The target is a TfoX N-terminal domain-containing protein from Alphaproteobacteria, possibly a single domain of it.

Target sequence (residues carry no prefix): MFGGLCFMLNGNMLCGVHNGGGMFRVGKANEDAALDVNGVSPLAFTGKKMGGMLDVDDDLMADDARRAQVLALAVEFVGALPAK

Starting antibody Fv (heavy chain H: and light chain L:, each numbered sequentially): VH: EVQLVESGGGLVQPGGSLRLSCAASGYSISTKYTHWVRQAPGKGLEWVGMIDLRRGTIRFNPNFKDRFTISADTSKNTAYLQMNSLRAEDTAVYYCATSKPVLYPLDYWGQGTLVTVSS VL: DIQMTQSPSSLSASVGDRVTITCKSSQSLIGLFGLVNRLAWYQQKPGKAPKLLIYWAILLQSGVPSRFSGSGSGTDFTLTISSLQPEDFATYYCQQDKSYPFTFGQGTKVEIK

In silico complex, binder last:
Amino acid sequence: MFGGLCFMLNGNMLCGVHNGGGMFRVGKANEDAALDVNGVSPLAFTGKKMGGMLDVDDDLMADDARRAQVLALAVEFVGALPAK
Amino acid sequence: EVQLVESGGGLVQPGGSLRLSCAASGYSISTKYTHWVRQAPGKGLEWVGMIDLRRGTIRFNPNFKDRFTISADTSKNTAYLQMNSLRAEDTAVYYCATSKPVLYPLDYWGQGTLVTVSS
Amino acid sequence: DIQMTQSPSSLSASVGDRVTITCKSSQSLIGLFGLVNRLAWYQQKPGKAPKLLIYWAILLQSGVPSRFSGSGSGTDFTLTISSLQPEDFATYYCQQDKSYPFTFGQGTKVEIK
């Protein structure tokens, strides 16, 4: 569900915001850590499984601490990518 | 386990030069930023600069940019701080530290190496 | 440069006390598209390197005891130790990484009676 705002870090997709919550690009290595945070679930949007992308609910998006936890994992992964 | 070990500190006369080393283990220095931070005796912390080996970029505190340079040798997993035209006020413990790209908090630090600039 | 000012410069407290240290920045530390405050807290014991406690103003670094917490936004930030322990005597520094050069507060020394 990628119909909302998209945030880019050095030309790479970092996270997105939509009416039902958000999505975060945490990378495969960070998936398990992110899924341990309440409100995080696997992304099933694209019809093709894209590892390293996770969906988050509105409760998480409104929670500064949980949102920052997932965002830190996303910045860790995306920040290490080559710039586009 | 991530470790950083600084070396190369010592006594040097004003106007002299010194090169500090920051030997990293438990990770590759090409995957994180390497920073230098100093602390004069009885004083607070001062950020000196950093190197991003992935992009080949260096950032300095403007107070040092004409006298200090930062470099690295990835084959030795070691970063360097070259200090030239040293002054008494450069006397400090020099730390190296790491941060993840874009996150920036200094998550691992070395033990520090003392530089004394004195006649 | 962003100036960082800590209060108090020093304090004395008993084991078990709640301790609060404040940090003010001369400019807003909101960064990363408005999503975070680029403020970290470090603890430094005599003769030792600093140790990261809190980053992005509110996130607890791995391995740091849960009695440490951070709060605040924009220019006003607080480090709280909910129940002071003997091992918490140290100097505490805030640091911004919003703009180069990165800058530290002058430090707050915490003494335990």

Every structure and binding effect described here is a computational prediction, not a measurement.

## Variant 1

Our model estimates that H:R54L/H:P101L/L:L32M greatly diminishes binding relative to the starting design, our baseline. No reliable complex emerges, so only the old contacts can guide us. H:Arg54 hydrogen-bonds to the backbone of Ala80, which a leucine side chain cannot do. H:Pro101 grazes Val75 and Gly79 and may stiffen CDR-H3, while L:Leu32 rests on Leu71. Any of the replacements could be responsible.

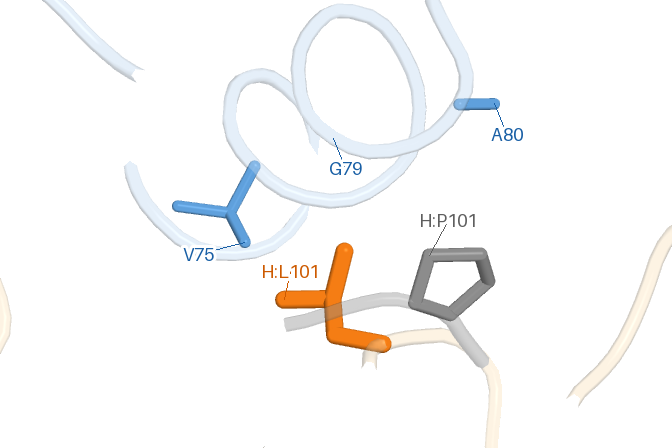
H:P101L near Val75, Gly79 and Ala80, overlaid on the baseline complex, with the old side chain gray, the new one orange and target residues blue. The close-ups each come from a single predicted structure, whose polar contacts are dashed; the text counts only contacts that most of the models share.

## Variant 2

L:L32D/L:F33P/L:L59D — predicted call: much worse. In the baseline, L:Leu32 meets Leu71, L:Phe33 meets Phe7, and L:Leu59 of CDR-L2 lies against Ala68 and Gln69. The variant cannot be placed with confidence. Charged aspartates plausibly suit these largely nonpolar contacts poorly, and proline both removes an aromatic ring and constrains CDR-L1.

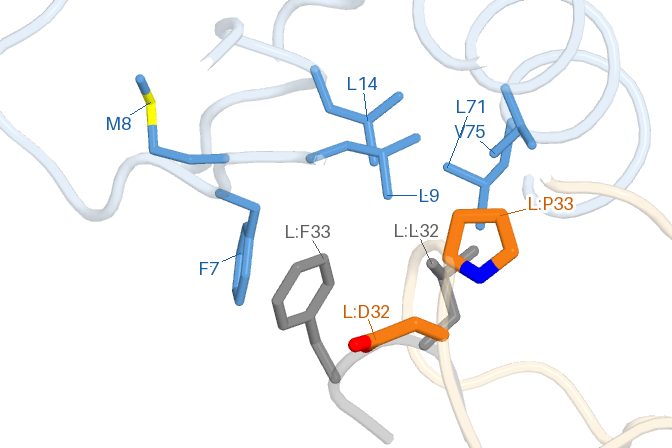
L:F33P and L:L32D, overlaid on the baseline complex near Phe7, Leu9 and Leu71.

## Variant 3

The predicted verdict on H:R54W/H:K100H is sharply reduced binding. The binding arrangement is again uncertain. Tryptophan replaces the arginine that bonds to Ala80, and histidine replaces the CDR-H3 lysine that forms a salt bridge with Glu76. Shorter and usually uncharged, histidine is unlikely to preserve that pairing, although its effect is not isolated.

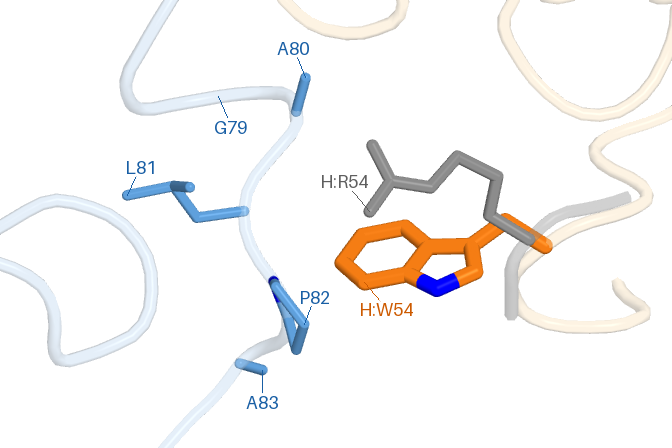
H:R54W with Gly79, Ala80 and Leu81.

## Variant 4

Our model estimates that H:R55I boosts binding, and this variant becomes the baseline. H:Arg55 in CDR-H2 only brushes Asn10, and isoleucine makes no lasting target contact. The neighboring H:Arg54 also stops packing against Ala80. The contacts therefore do not explain the gain.

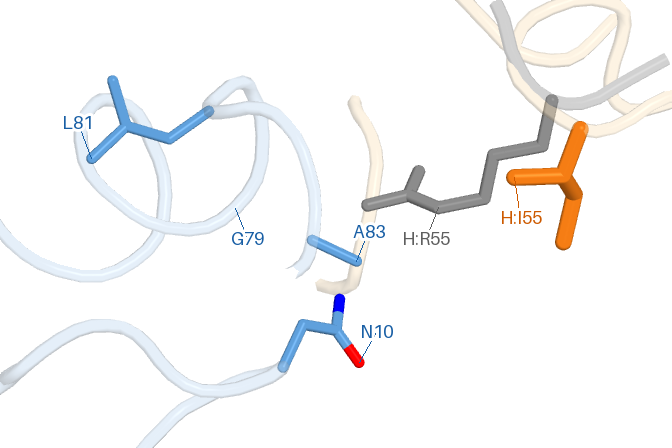
H:R55I with Asn10, Gly79 and Leu81.

## Variant 5

H:Y33L/H:V102F — predicted call: better. Both replacements are carried forward. Position H:33 in CDR-H1 has no persistent target contact before or after. In CDR-H3, H:Val102 lies against Leu9 and Val75, whereas phenylalanine keeps Leu9 and exchanges Val75 for Asn10 and Gly79. Glycine has no side chain, so it may leave room for a flat ring to settle against the helix. This is a plausible source of the gain, but H:Y33L may also contribute.

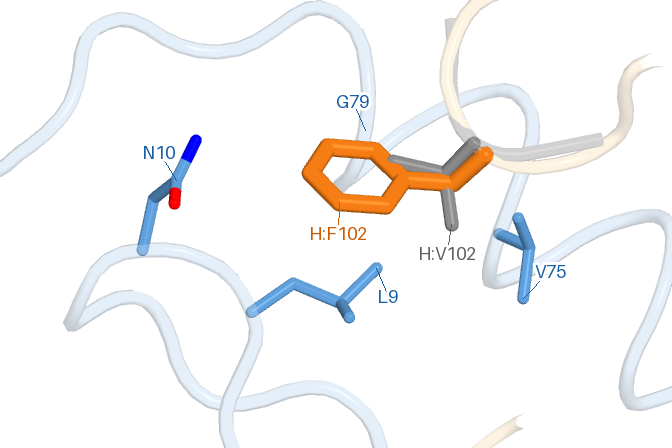
H:V102F with Leu9, Asn10, Val75 and Gly79.

## Variant 6

The computed verdict on L:L32V is reduced binding. In the current baseline, L:Leu32 only skims Leu9, Leu71 and Val75. The shorter valine still skims Leu71 and Val75 but no longer reaches Leu9, and L:Phe33 gains contact with Leu14. Leucine's extra reach may help cover this hydrophobic patch, though such light contacts offer only a tentative explanation.

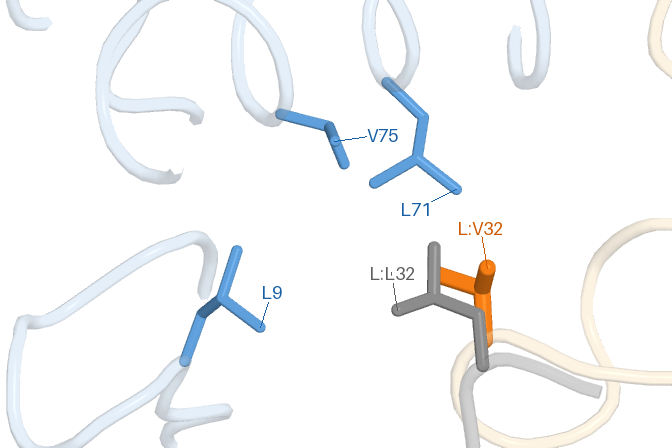
L:L32V with Leu9, Leu71 and Val75.

## Variant 7

Our model estimates that H:F102L/L:L35N/L:Y55R severely diminishes binding. It finds no dependable placement for the antibody. The replacements remove the ring that meets Leu9, Asn10 and Gly79, make the leucine against Leu71 polar, and put a charge at a framework position that grazes Ala72. Each could weaken nonpolar packing, and their effects cannot be separated.

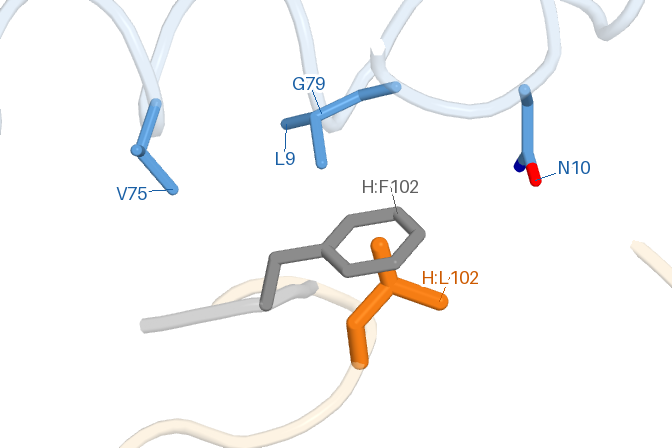
H:F102L, overlaid on the baseline complex near Leu9, Asn10 and Gly79.

## Variant 8

H:P105S/L:S99D/L:F102W — predicted call: better. All three replacements join the baseline. H:105 lies in CDR-H3, and L:99 and L:102 lie in CDR-L3. None holds a stable contact with the target before or after, so contacts cannot account for the result. An indirect effect on loop shape or chain pairing is conceivable.

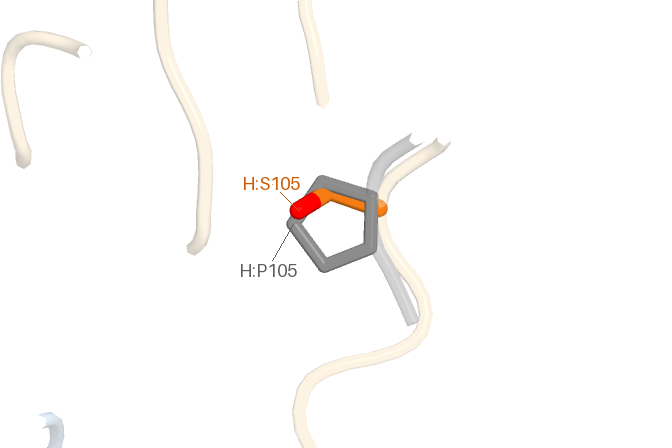
H:P105S, with no target residue close enough to be drawn.

## Variant 9

The predicted verdict on H:F102Y/L:F33L/L:L59F is greatly reduced binding. No trustworthy complex is available to inspect. Tyrosine adds a hydroxyl to the ring beside Leu9, Asn10 and Gly79. Leucine replaces L:Phe33, which now spans the strand residues Phe7, Met8 and Leu9, and phenylalanine adds bulk against Ala68 and Gln69. The replacements are chemically mild, which suggests that shape matters at one or more of these sites.

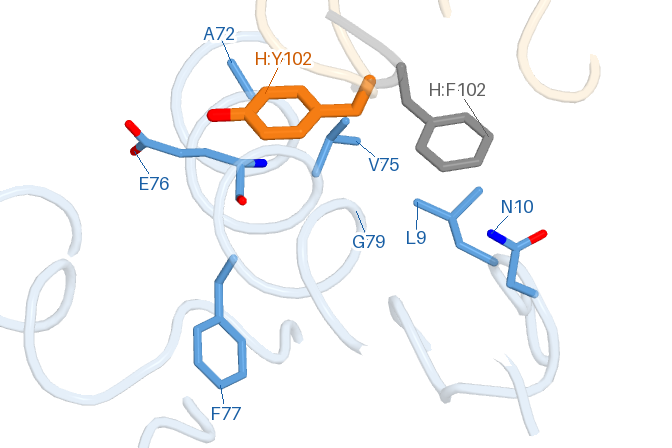
H:F102Y, overlaid on the baseline complex near Leu9, Asn10 and Gly79.

## Variant 10

Our model estimates that H:L103G greatly diminishes binding. H:Leu103 in CDR-H3 sits against Ala72, Val75 and Glu76, on one face of a target helix, and glycine loses these contacts. H:Tyr104 now meets Val75 and hydrogen-bonds to the backbone of Ala72 and Glu76, while L:Phe33 loses Leu9. The new bonds apparently cannot make up for the missing leucine, and glycine may also loosen the loop.

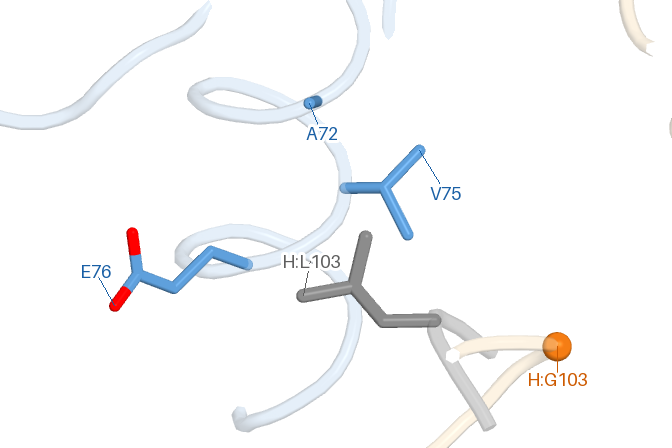
H:L103G with Ala72, Val75 and Glu76.

## Variant 11

H:L103Y — predicted call: much worse. Tyrosine retains leucine's contacts with Ala72, Val75 and Glu76 and adds hydrogen bonds to the backbone of Ala72 and Glu76. However, H:Lys100 no longer packs against Glu76, so the larger ring may be crowding its neighbors. Helical backbone groups are usually hydrogen-bonded already, and extra bonds to them may offer little in return.

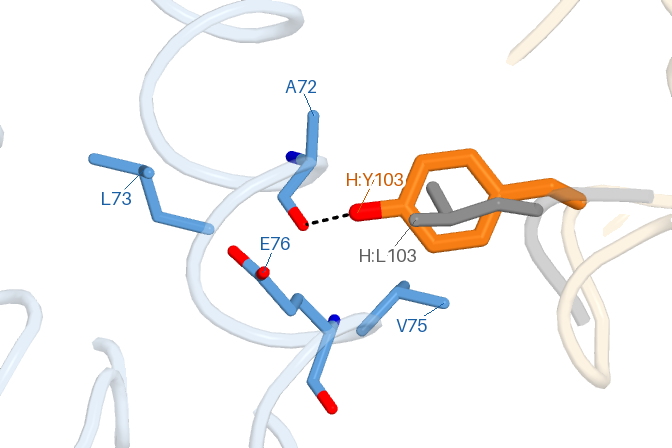
H:L103Y with Ala72, Val75 and Glu76.

## Variant 12

The modelled verdict on H:L103R is sharply reduced binding. Arginine might seem a natural partner for Glu76, but it forms no salt bridge and keeps only a faint contact with Val75. Together, the glycine, tyrosine and arginine results suggest that this site prefers a medium-sized nonpolar side chain that fits the helix closely.

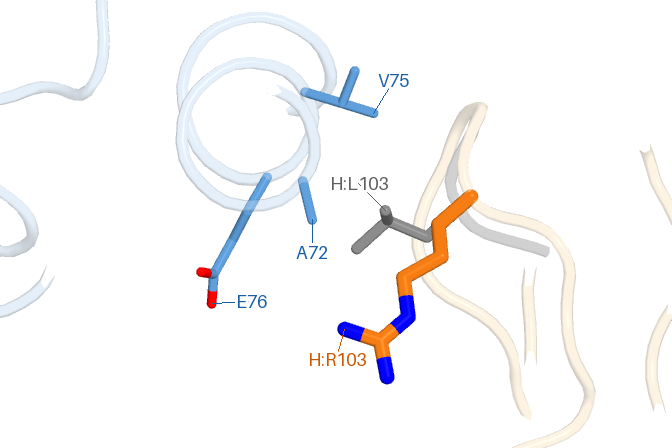
H:L103R with Ala72, Val75 and Glu76.

## Variant 13

Our model estimates that L:L35N/L:I58F strongly diminishes binding. Asparagine gives up the contact of L:Leu35 with Leu71 and merely brushes Arg67. At L:58 in CDR-L2, isoleucine meets Asp64, whereas phenylalanine meets Ala65 and Ala68. L:Phe33 also trades Phe7 for Leu14 and Val75. Losing the hydrophobic partner of Leu71 is a likely cost, but neither replacement is tested alone.

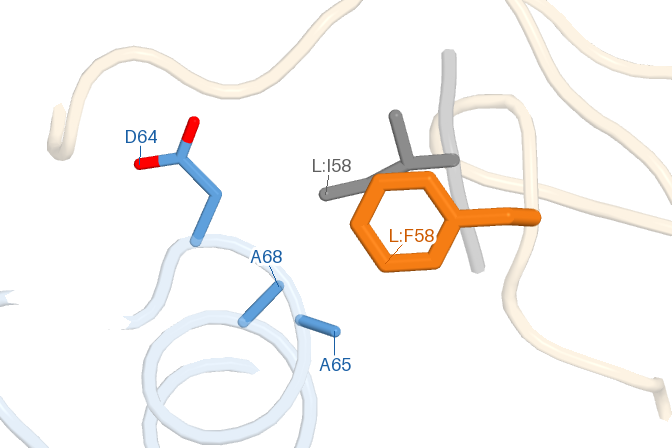
L:I58F with Asp64, Ala65 and Ala68.

## Variant 14

H:P101S/L:F33A/L:Y55R — predicted call: worse. Serine keeps the light contacts of H:Pro101 with Val75 and Gly79, while arginine loses the marginal contact of L:Tyr55 with Ala72. Alanine at L:33 still reaches Phe7, but not Met8 or Leu9. Elsewhere, L:Leu35 picks up Phe7 and L:Ile58 picks up Ala68. Thinner coverage of the hydrophobic strand could explain the decline, though the other replacements may share in it.

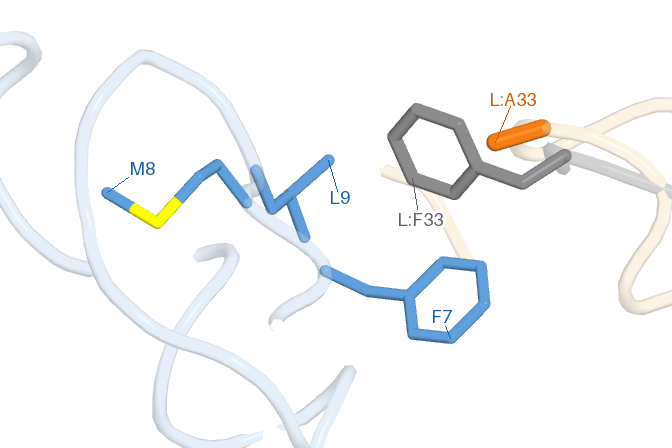
L:F33A with Phe7, Met8 and Leu9.

## Variant 15

The predicted verdict on H:L103R/L:F33V/L:L59W is greatly reduced binding. The model does not settle on a credible complex. Valine shrinks the side chain covering Phe7, Met8 and Leu9, and tryptophan enlarges the one facing Ala68 and Gln69. Because H:L103R, at the contact with Ala72, Val75 and Glu76, is very unfavorable by itself, we learn little about the light-chain replacements.

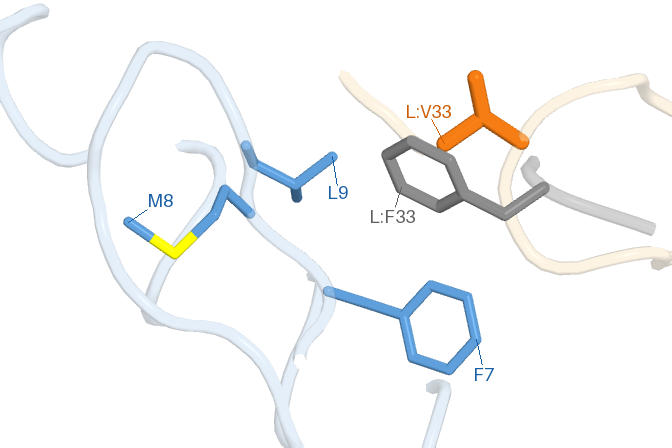
L:F33V, overlaid on the baseline complex near Phe7, Met8 and Leu9.

## Variant 16

Our model estimates that L:W56I severely diminishes binding. L:Trp56 in CDR-L2 spreads across Leu71, Ala72 and Val75, whereas isoleucine only grazes Ala68. L:Ile58 gains Ala68, but H:Leu103 loses Glu76. Both the old and new side chains are hydrophobic, so the difference probably lies in size and shape: the broad indole ring covers adjacent helical turns that isoleucine cannot span.

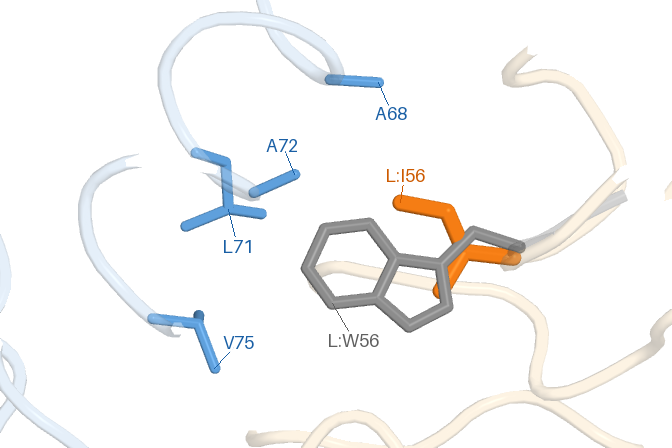
L:W56I with Ala68, Leu71, Ala72 and Val75.

## What the target wants from a binder

The best design is variant 8, which carries H:Y33L/H:R55I/H:V102F/H:P105S/L:S99D/L:F102W. It is predicted to bind far better than the starting design, with moderate confidence in the modelled interface.

Final sequence: VH: EVQLVESGGGLVQPGGSLRLSCAASGYSISTKLTHWVRQAPGKGLEWVGMIDLRIGTIRFNPNFKDRFTISADTSKNTAYLQMNSLRAEDTAVYYCATSKPFLYSLDYWGQGTLVTVSS VL: DIQMTQSPSSLSASVGDRVTITCKSSQSLIGLFGLVNRLAWYQQKPGKAPKLLIYWAILLQSGVPSRFSGSGSGTDFTLTISSLQPEDFATYYCQQDKDYPWTFGQGTKVEIK

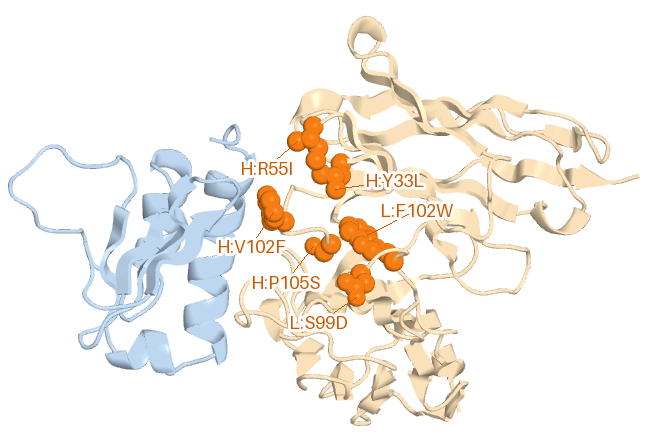
The whole final complex, with the target pale blue, the binder pale orange and side chains that differ from the start as orange spheres.

The predictions favor closely fitted nonpolar packing on the helical surface from Asp64 to Gly79 and the strand from Phe7 to Leu9. The firmest evidence is for a medium-sized aliphatic leucine at H:103, against Ala72, Val75 and Glu76, and a broad aromatic tryptophan at L:56, over Leu71, Ala72 and Val75. Leucine is also preferred to valine at L:32.

Support for the other positions comes from combined replacements and is less direct. It favors phenylalanine at H:102 against Leu9, Asn10 and Gly79, phenylalanine at L:33 across the strand, and a positively charged lysine at H:100 paired with Glu76. Aliphatic side chains complete the interface: L:Leu35 on Leu71, L:Ile58 on Asp64, and L:Leu59 on Ala68 and Gln69.

The predictions argue against shrinking the central hydrophobic side chains, putting charged or polar groups in their place, or accepting extra bulk at H:103 for the sake of hydrogen bonds. Positions with little or no target contact remain worth exploring, since replacements there can improve predicted binding for reasons the contacts do not reveal.